# Reshaping an antibody interface with UPF0122 protein C819_02534

The target, the bacterial UPF0122 protein C819_02534: MEKIVEQGFLYDFYGELLTEHQKKIYEDVVYNDYSLTEIARENGISRQGVHDLVRRCNHILLEYENKLHLVERFMKVKENVSQIEKLSENMEITREELAEKVRVLSRQILEEL

The starting antibody Fv: VH: EVQLVESGGGLVQPGGSLRLSCAASEFISDNYSFSWVRQAPGKGLEWVSVINSQGRIGYADSVKGRFTISRDSSKNTLYLQMNSLRAEDTAVYYCARASLFLFFDYWGQGTLVTVSS VL: DIQMTQPPSPLFASVGDRVTITCRASQSIVNMLAWYQQKPGKAPKLLIYKASKLRSGVPSRFSGSGSETEFTLTISSLQPDDFATYYCQQSMDNPLTFGQGTKVEIK

Antibody residues are marked HC for the heavy chain or LC for the light chain and are numbered sequentially along each. Unmarked residues belong to the target. All structures and changes in binding were computed, and none was measured.

The site combined a loop at the target's N-terminus with several helical surfaces. In the starting model, CDR-H2, CDR-H3 and CDR-L3 gathered around Ile4 in that loop, and CDR-H3 also reached Phe9, Leu10, Glu65, Val71 and Met75. CDR-H1 lay along the helix from Met75 to Lys86, while CDR-L1 followed the one from Arg55 to Asn66. Each design was compared with the parent sequence, meaning the best one found up to that point.

## The CDR3 loops and CDR-H1

Predicted binding strength for the HC Phe101Met design was far lower than for the parent sequence. The phenylalanine ring had rested against Leu10 and Glu65, and with methionine the complex could not be modelled reliably. Methionine is also hydrophobic, but a flexible chain may be a poor substitute for a broad, rigid ring.

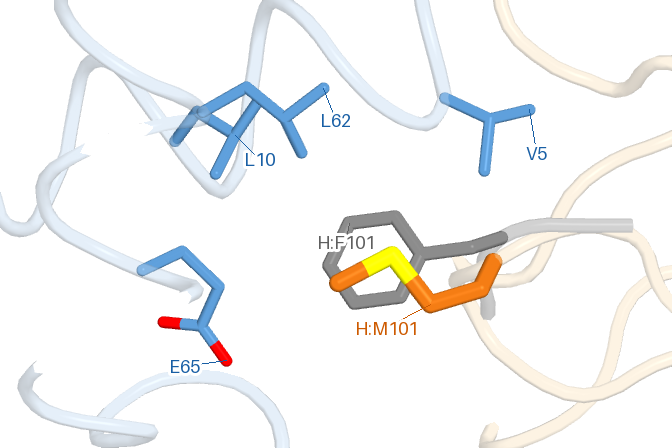
HC Phe101Met is shown near Val5, Leu10, Leu62 and Glu65, with the old side chain gray, the new one orange and target residues blue. Here and below, any dashes link polar atoms that lie close in one sampled model; the text follows the consensus of the predictions, so the two can differ.

With LC Ser91Lys present, the antibody's hold on the target was expected to loosen sharply. The small serine in CDR-L3 had only grazed Val5, and the lysine design had no dependable binding geometry. A long, charged side chain was probably hard to accommodate beside this hydrophobic part of the target.

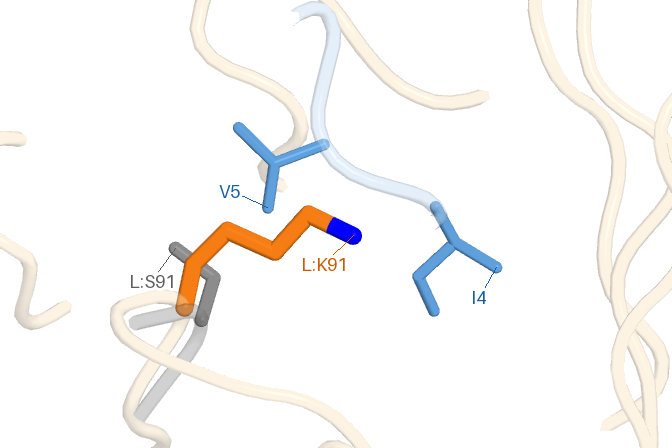
LC Ser91Lys is laid onto the earlier design's pose, beside Ile4 and Val5.

Modelled engagement of the target waned when HC Phe27Tyr and HC Ser29Gly were combined. HC Phe27 had lain against Gln83 and Lys86, and HC Ser29 had formed a hydrogen bond to Glu79. Glycine lacks the hydroxyl for that bond, while tyrosine adds one to the ring. The new arrangement was uncertain, and neither mutation could be singled out.

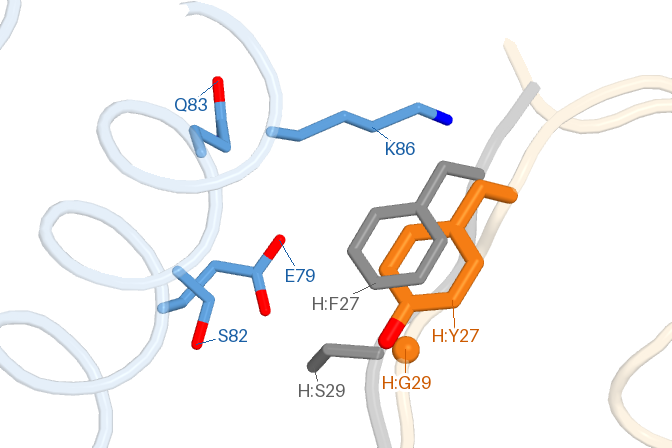
HC Phe27Tyr and HC Ser29Gly are shown with Glu79, Ser82, Gln83 and Lys86.

## The heavy-chain loops, from Ile4 to Glu79

For HC Leu100Val, computed binding strength was higher than for the parent sequence. Leucine had contacted Glu6, Phe9, Val71 and Met75, whereas valine retained Glu6 and Met75, so added contact did not explain the gain. The shorter, branched side chain may have fitted more easily or steadied CDR-H3. This design became the parent sequence.

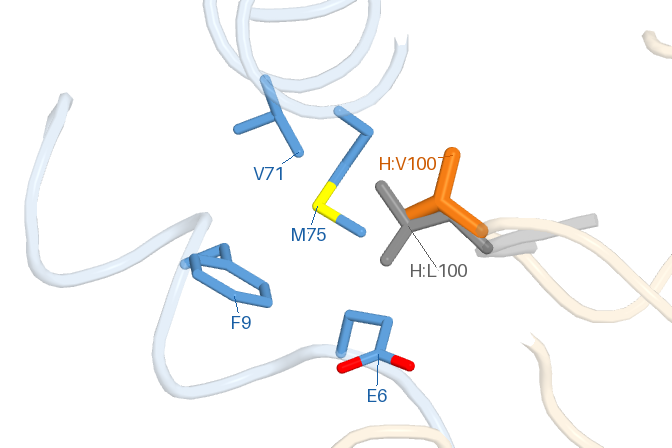
HC Leu100Val is shown among Glu6, Phe9, Val71 and Met75.

Given HC Asn52Asp and HC Phe101Ile together, the predicted hold on the target loosened greatly. In this parent sequence, HC Asn52 had lightly brushed Lys3, Ile4 and Glu6, and HC Phe101 had leaned on Glu65 and Val71. No trustworthy complex emerged. Either placing a negative charge near Glu6 or losing the aromatic ring could have been responsible.

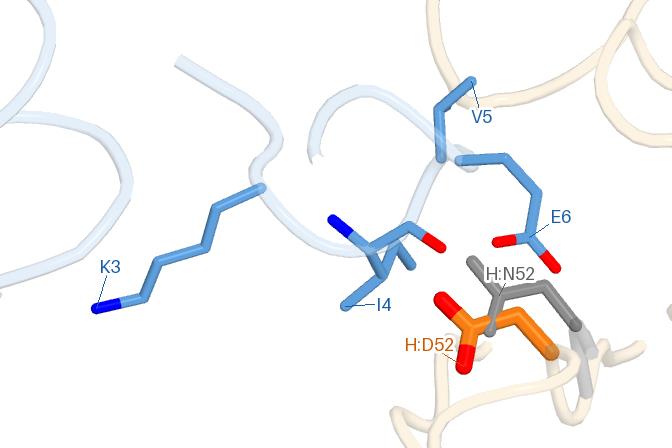
HC Asn52Asp is shown beside Lys3, Ile4, Val5 and Glu6.

Engagement by the HC Val100Gly design was predicted to weaken. Where valine had sat against Glu6 and Met75, glycine only skimmed them and Val5. HC Val50 also lost Ile4, and the HC Ser53 backbone lost a hydrogen bond to Glu6, although HC Asn52 gained Val5 and LC Asn94 gained Glu2. Taken with the leucine result, this suggested that the position suited a compact side chain but still needed some bulk.

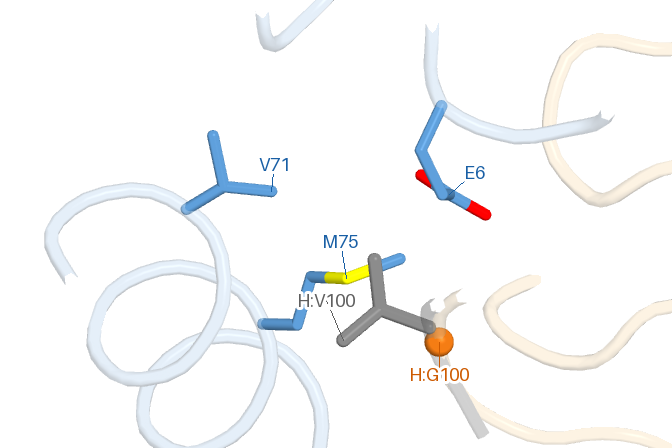
HC Val100Gly is shown with Glu6, Val71 and Met75.

Binding strength for HC Ser29Phe seemed, in the model, far below that of the parent sequence. Phenylalanine could not supply serine's hydrogen bond to Glu79, and the antibody's placement became unclear. The earlier glycine design had also lacked this hydroxyl, so both results were consistent with a need for a small hydrogen-bond donor here. The ring may have added crowding as well.

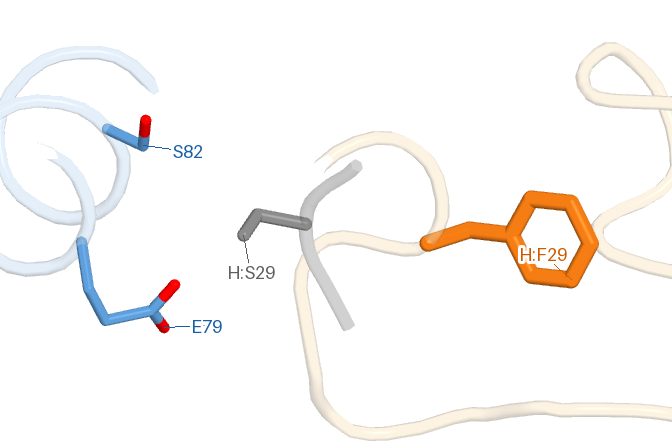
HC Ser29Phe is shown next to Glu79 and Ser82.

When HC Asn52Arg was paired with HC Phe101His, the hold on the target was expected to slacken severely. Arginine put a long, charged group where asparagine had just reached the N-terminal loop, and histidine offered a smaller, more polar ring to Glu65 and Val71. The complex could not be placed with confidence. Every replacement of HC Phe101 had now fared badly, though only methionine was tested alone.

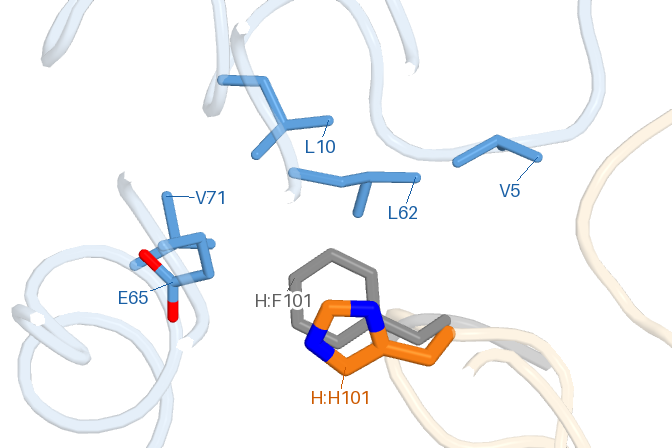
HC Phe101His is laid onto the earlier design's pose, among Val5, Leu10, Leu62, Glu65 and Val71.

## CDR-L1, CDR-L2 and their heavy-chain neighbours

Predicted engagement intensified with LC Met32Gln and LC Lys53Ser. Glutamine lay against Leu62 as methionine had, and neither lysine nor serine at LC position 53 made lasting contact with the target. Nearby, LC Gln27 gained side-chain packing with Arg55. These small differences did not clearly explain the improvement or show which mutation produced it. Both were carried forward in the new parent sequence.

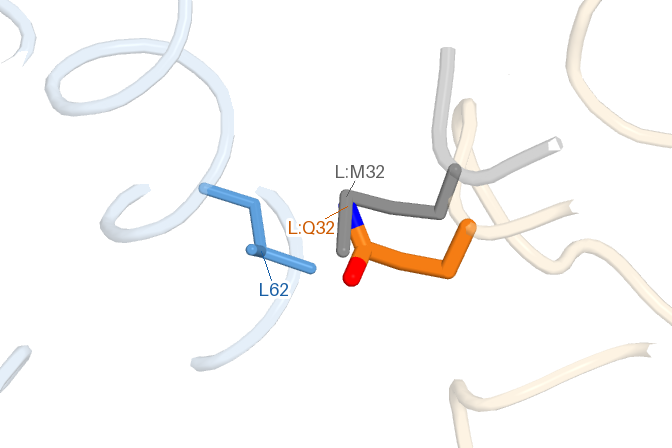
LC Met32Gln is shown beside Leu62.

Computed binding strength for HC Tyr32Leu with LC Asn31Gln was about level with the parent sequence. Leucine took over tyrosine's contact with Glu79, and glutamine preserved the hydrogen bond to Asn66 while fitting more closely against it. HC Phe101 gained Leu10, but LC Gln27 lost its packing with Arg55, and HC Val100 lost a contact it made with Phe9 in this parent sequence. The gains and losses may have balanced, and the pair was not kept.

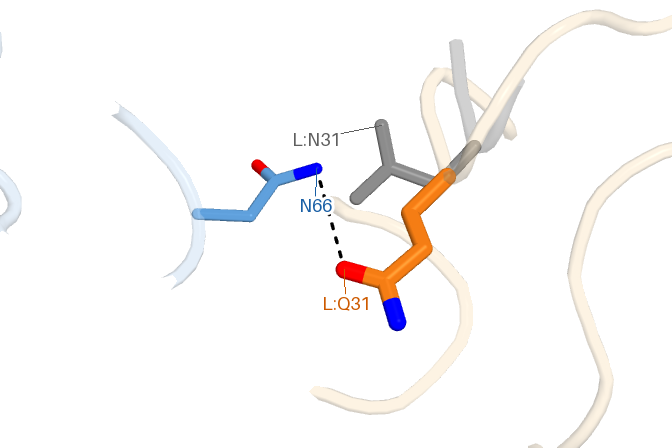
LC Asn31Gln is shown with Asn66.

With HC Ser53Lys and HC Leu102Phe in place, the modelled hold on the target loosened drastically. The serine had been at the edge of Phe9, and the leucine had no consistent target contact in this parent sequence. Both replacements were larger and may have crowded the interface, but without a reliable structure the cause remained open.

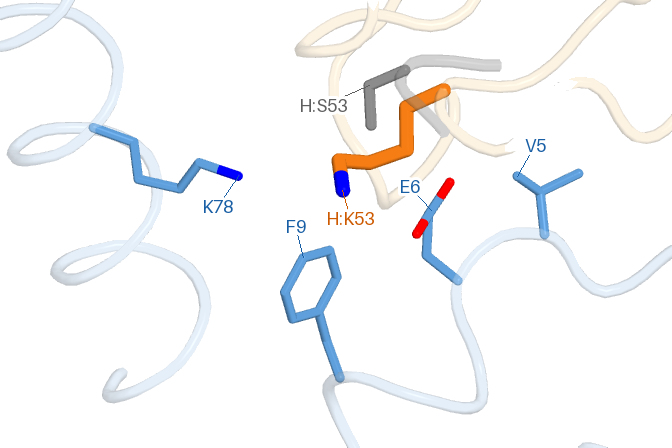
HC Ser53Lys is shown near Val5, Glu6, Phe9 and Lys78.

Engagement by the LC Lys50Gln design was predicted to persist essentially unchanged. Lysine had formed a salt bridge with Glu72, which the neutral glutamine scarcely reached. Meanwhile LC Asn94 gained packing and a hydrogen bond with Glu2, and LC Leu96 met Ile4. The salt bridge either contributed little or was offset by these contacts. Lysine was retained.

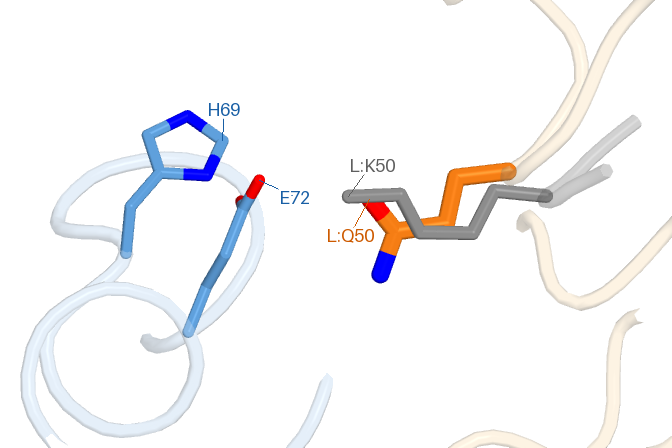
LC Lys50Gln is shown with His69 and Glu72.

For LC Ser28Asn, expected binding strength was close to that of the parent sequence. Serine had made hydrogen bonds to His59 and, through its backbone, to Arg55, whereas asparagine touched both only faintly. LC Gln27 lost its packing with Arg55, but LC Glu68 was no longer close to the like-charged Glu63. Relief of that repulsion may have compensated. The parent sequence stayed as it was.

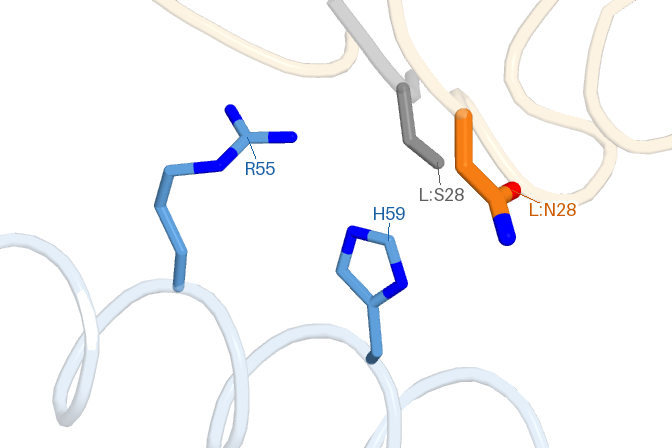
LC Ser28Asn is shown beside Arg55 and His59.

## CDR-L3 and the target's N-terminal loop

With LC Ser91Pro present, the antibody was predicted to hold the target about as firmly as before. Serine had no stable target contact in this parent sequence, and proline just brushed Val5. LC Asn94 gained a hydrogen bond to Glu2 and LC Leu96 reached Ile4, while HC Val100 lost Phe9. Set against the lysine result, this suggested that the position tolerated compact, uncharged residues. Proline was not adopted.

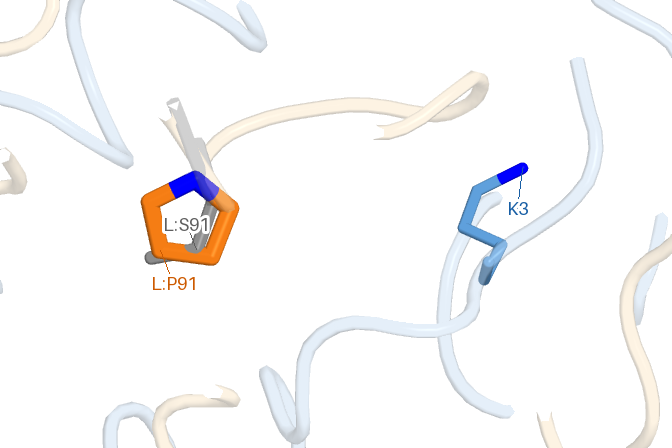
LC Ser91Pro is shown with Lys3.

Modelled engagement declined for LC Leu96Trp. Leucine had made no persistent contact in this parent sequence, whereas tryptophan pressed against Ile4 and Val5. The added hydrophobic contact looked favorable and did not account for the outcome. One possibility is that the large ring strained the junction between the heavy and light chains.

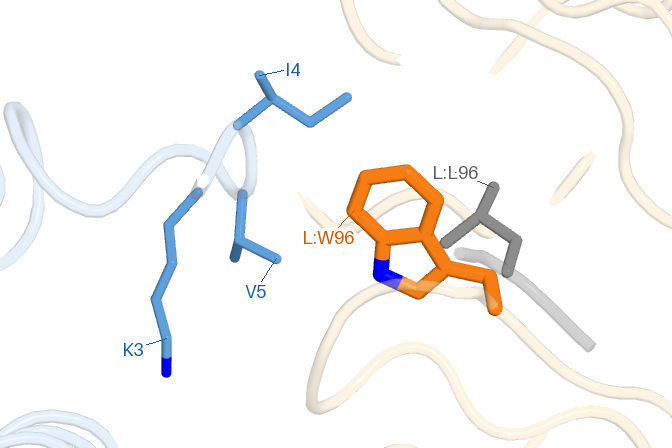
LC Leu96Trp is shown near Lys3, Ile4 and Val5.

Predicted binding strength for LC Asn94Asp was higher than for the parent sequence. Asparagine had made only glancing contact with Glu2. Aspartate nestled against Lys3 and Ile4 and formed hydrogen bonds to the backbone of Ile4 and Val5. A carboxylate readily accepts such bonds from backbone amides, so it may have anchored the loop. HC Arg56 and the HC Ile57 backbone also engaged Glu2, and HC Phe101 gained Glu6, while HC Asn31 lost Met75. The mutation was kept.

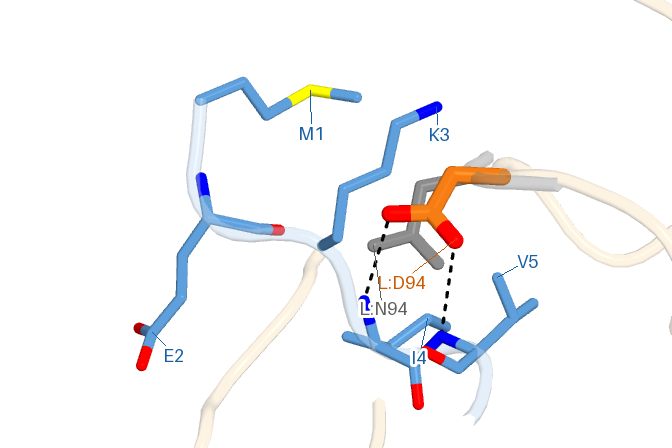
LC Asn94Asp is shown alongside Met1, Glu2, Lys3, Ile4 and Val5.

## The interface as a whole

The best design carried HC Leu100Val, LC Met32Gln, LC Lys53Ser and LC Asn94Asp. It was predicted to bind far better than the starting antibody, and its interface was modelled with confidence.

Its sequence: VH: EVQLVESGGGLVQPGGSLRLSCAASEFISDNYSFSWVRQAPGKGLEWVSVINSQGRIGYADSVKGRFTISRDSSKNTLYLQMNSLRAEDTAVYYCARASVFLFFDYWGQGTLVTVSS VL: DIQMTQPPSPLFASVGDRVTITCRASQSIVNQLAWYQQKPGKAPKLLIYKASSLRSGVPSRFSGSGSETEFTLTISSLQPDDFATYYCQQSMDDPLTFGQGTKVEIK

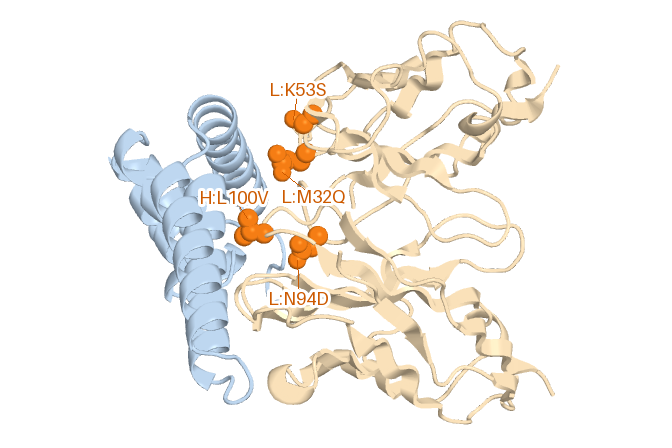
The whole final complex is shown with the target pale blue, the antibody pale orange and the side chains that differ from the start as orange spheres.

Against this target, the predictions favored an aromatic ring at HC Phe101, facing Leu10, Glu65 and Val71, next to a compact hydrophobic residue at HC Val100, facing Glu6 and Met75. They favored a small hydrogen-bond donor at HC Ser29 for Glu79, within a polar patch where HC Asn31 bonded to Lys78, Glu79 and Ser82. At the N-terminal loop they favored an acceptor for the target's backbone, LC Asp94, with HC Trp47, HC Val50, HC Leu102 and LC Leu96 surrounding Ile4. LC Gln32, beside Leu62, and LC Ser53 were favored as a pair.

The hydrogen bonds of LC Ser28 and the salt bridge of LC Lys50 appeared more dispensable. The changes to avoid were replacing HC Phe101, removing the side chain at HC position 100, and introducing phenylalanine at HC position 29, lysine at LC position 91 or tryptophan at LC position 96. Changes to HC Phe27, HC Asn52, HC Ser53 and HC Leu102 also warranted caution, though they were tried only in pairs. Overall, the predictions favored well-fitting side chains and hydrogen bonds to the N-terminal backbone over added bulk.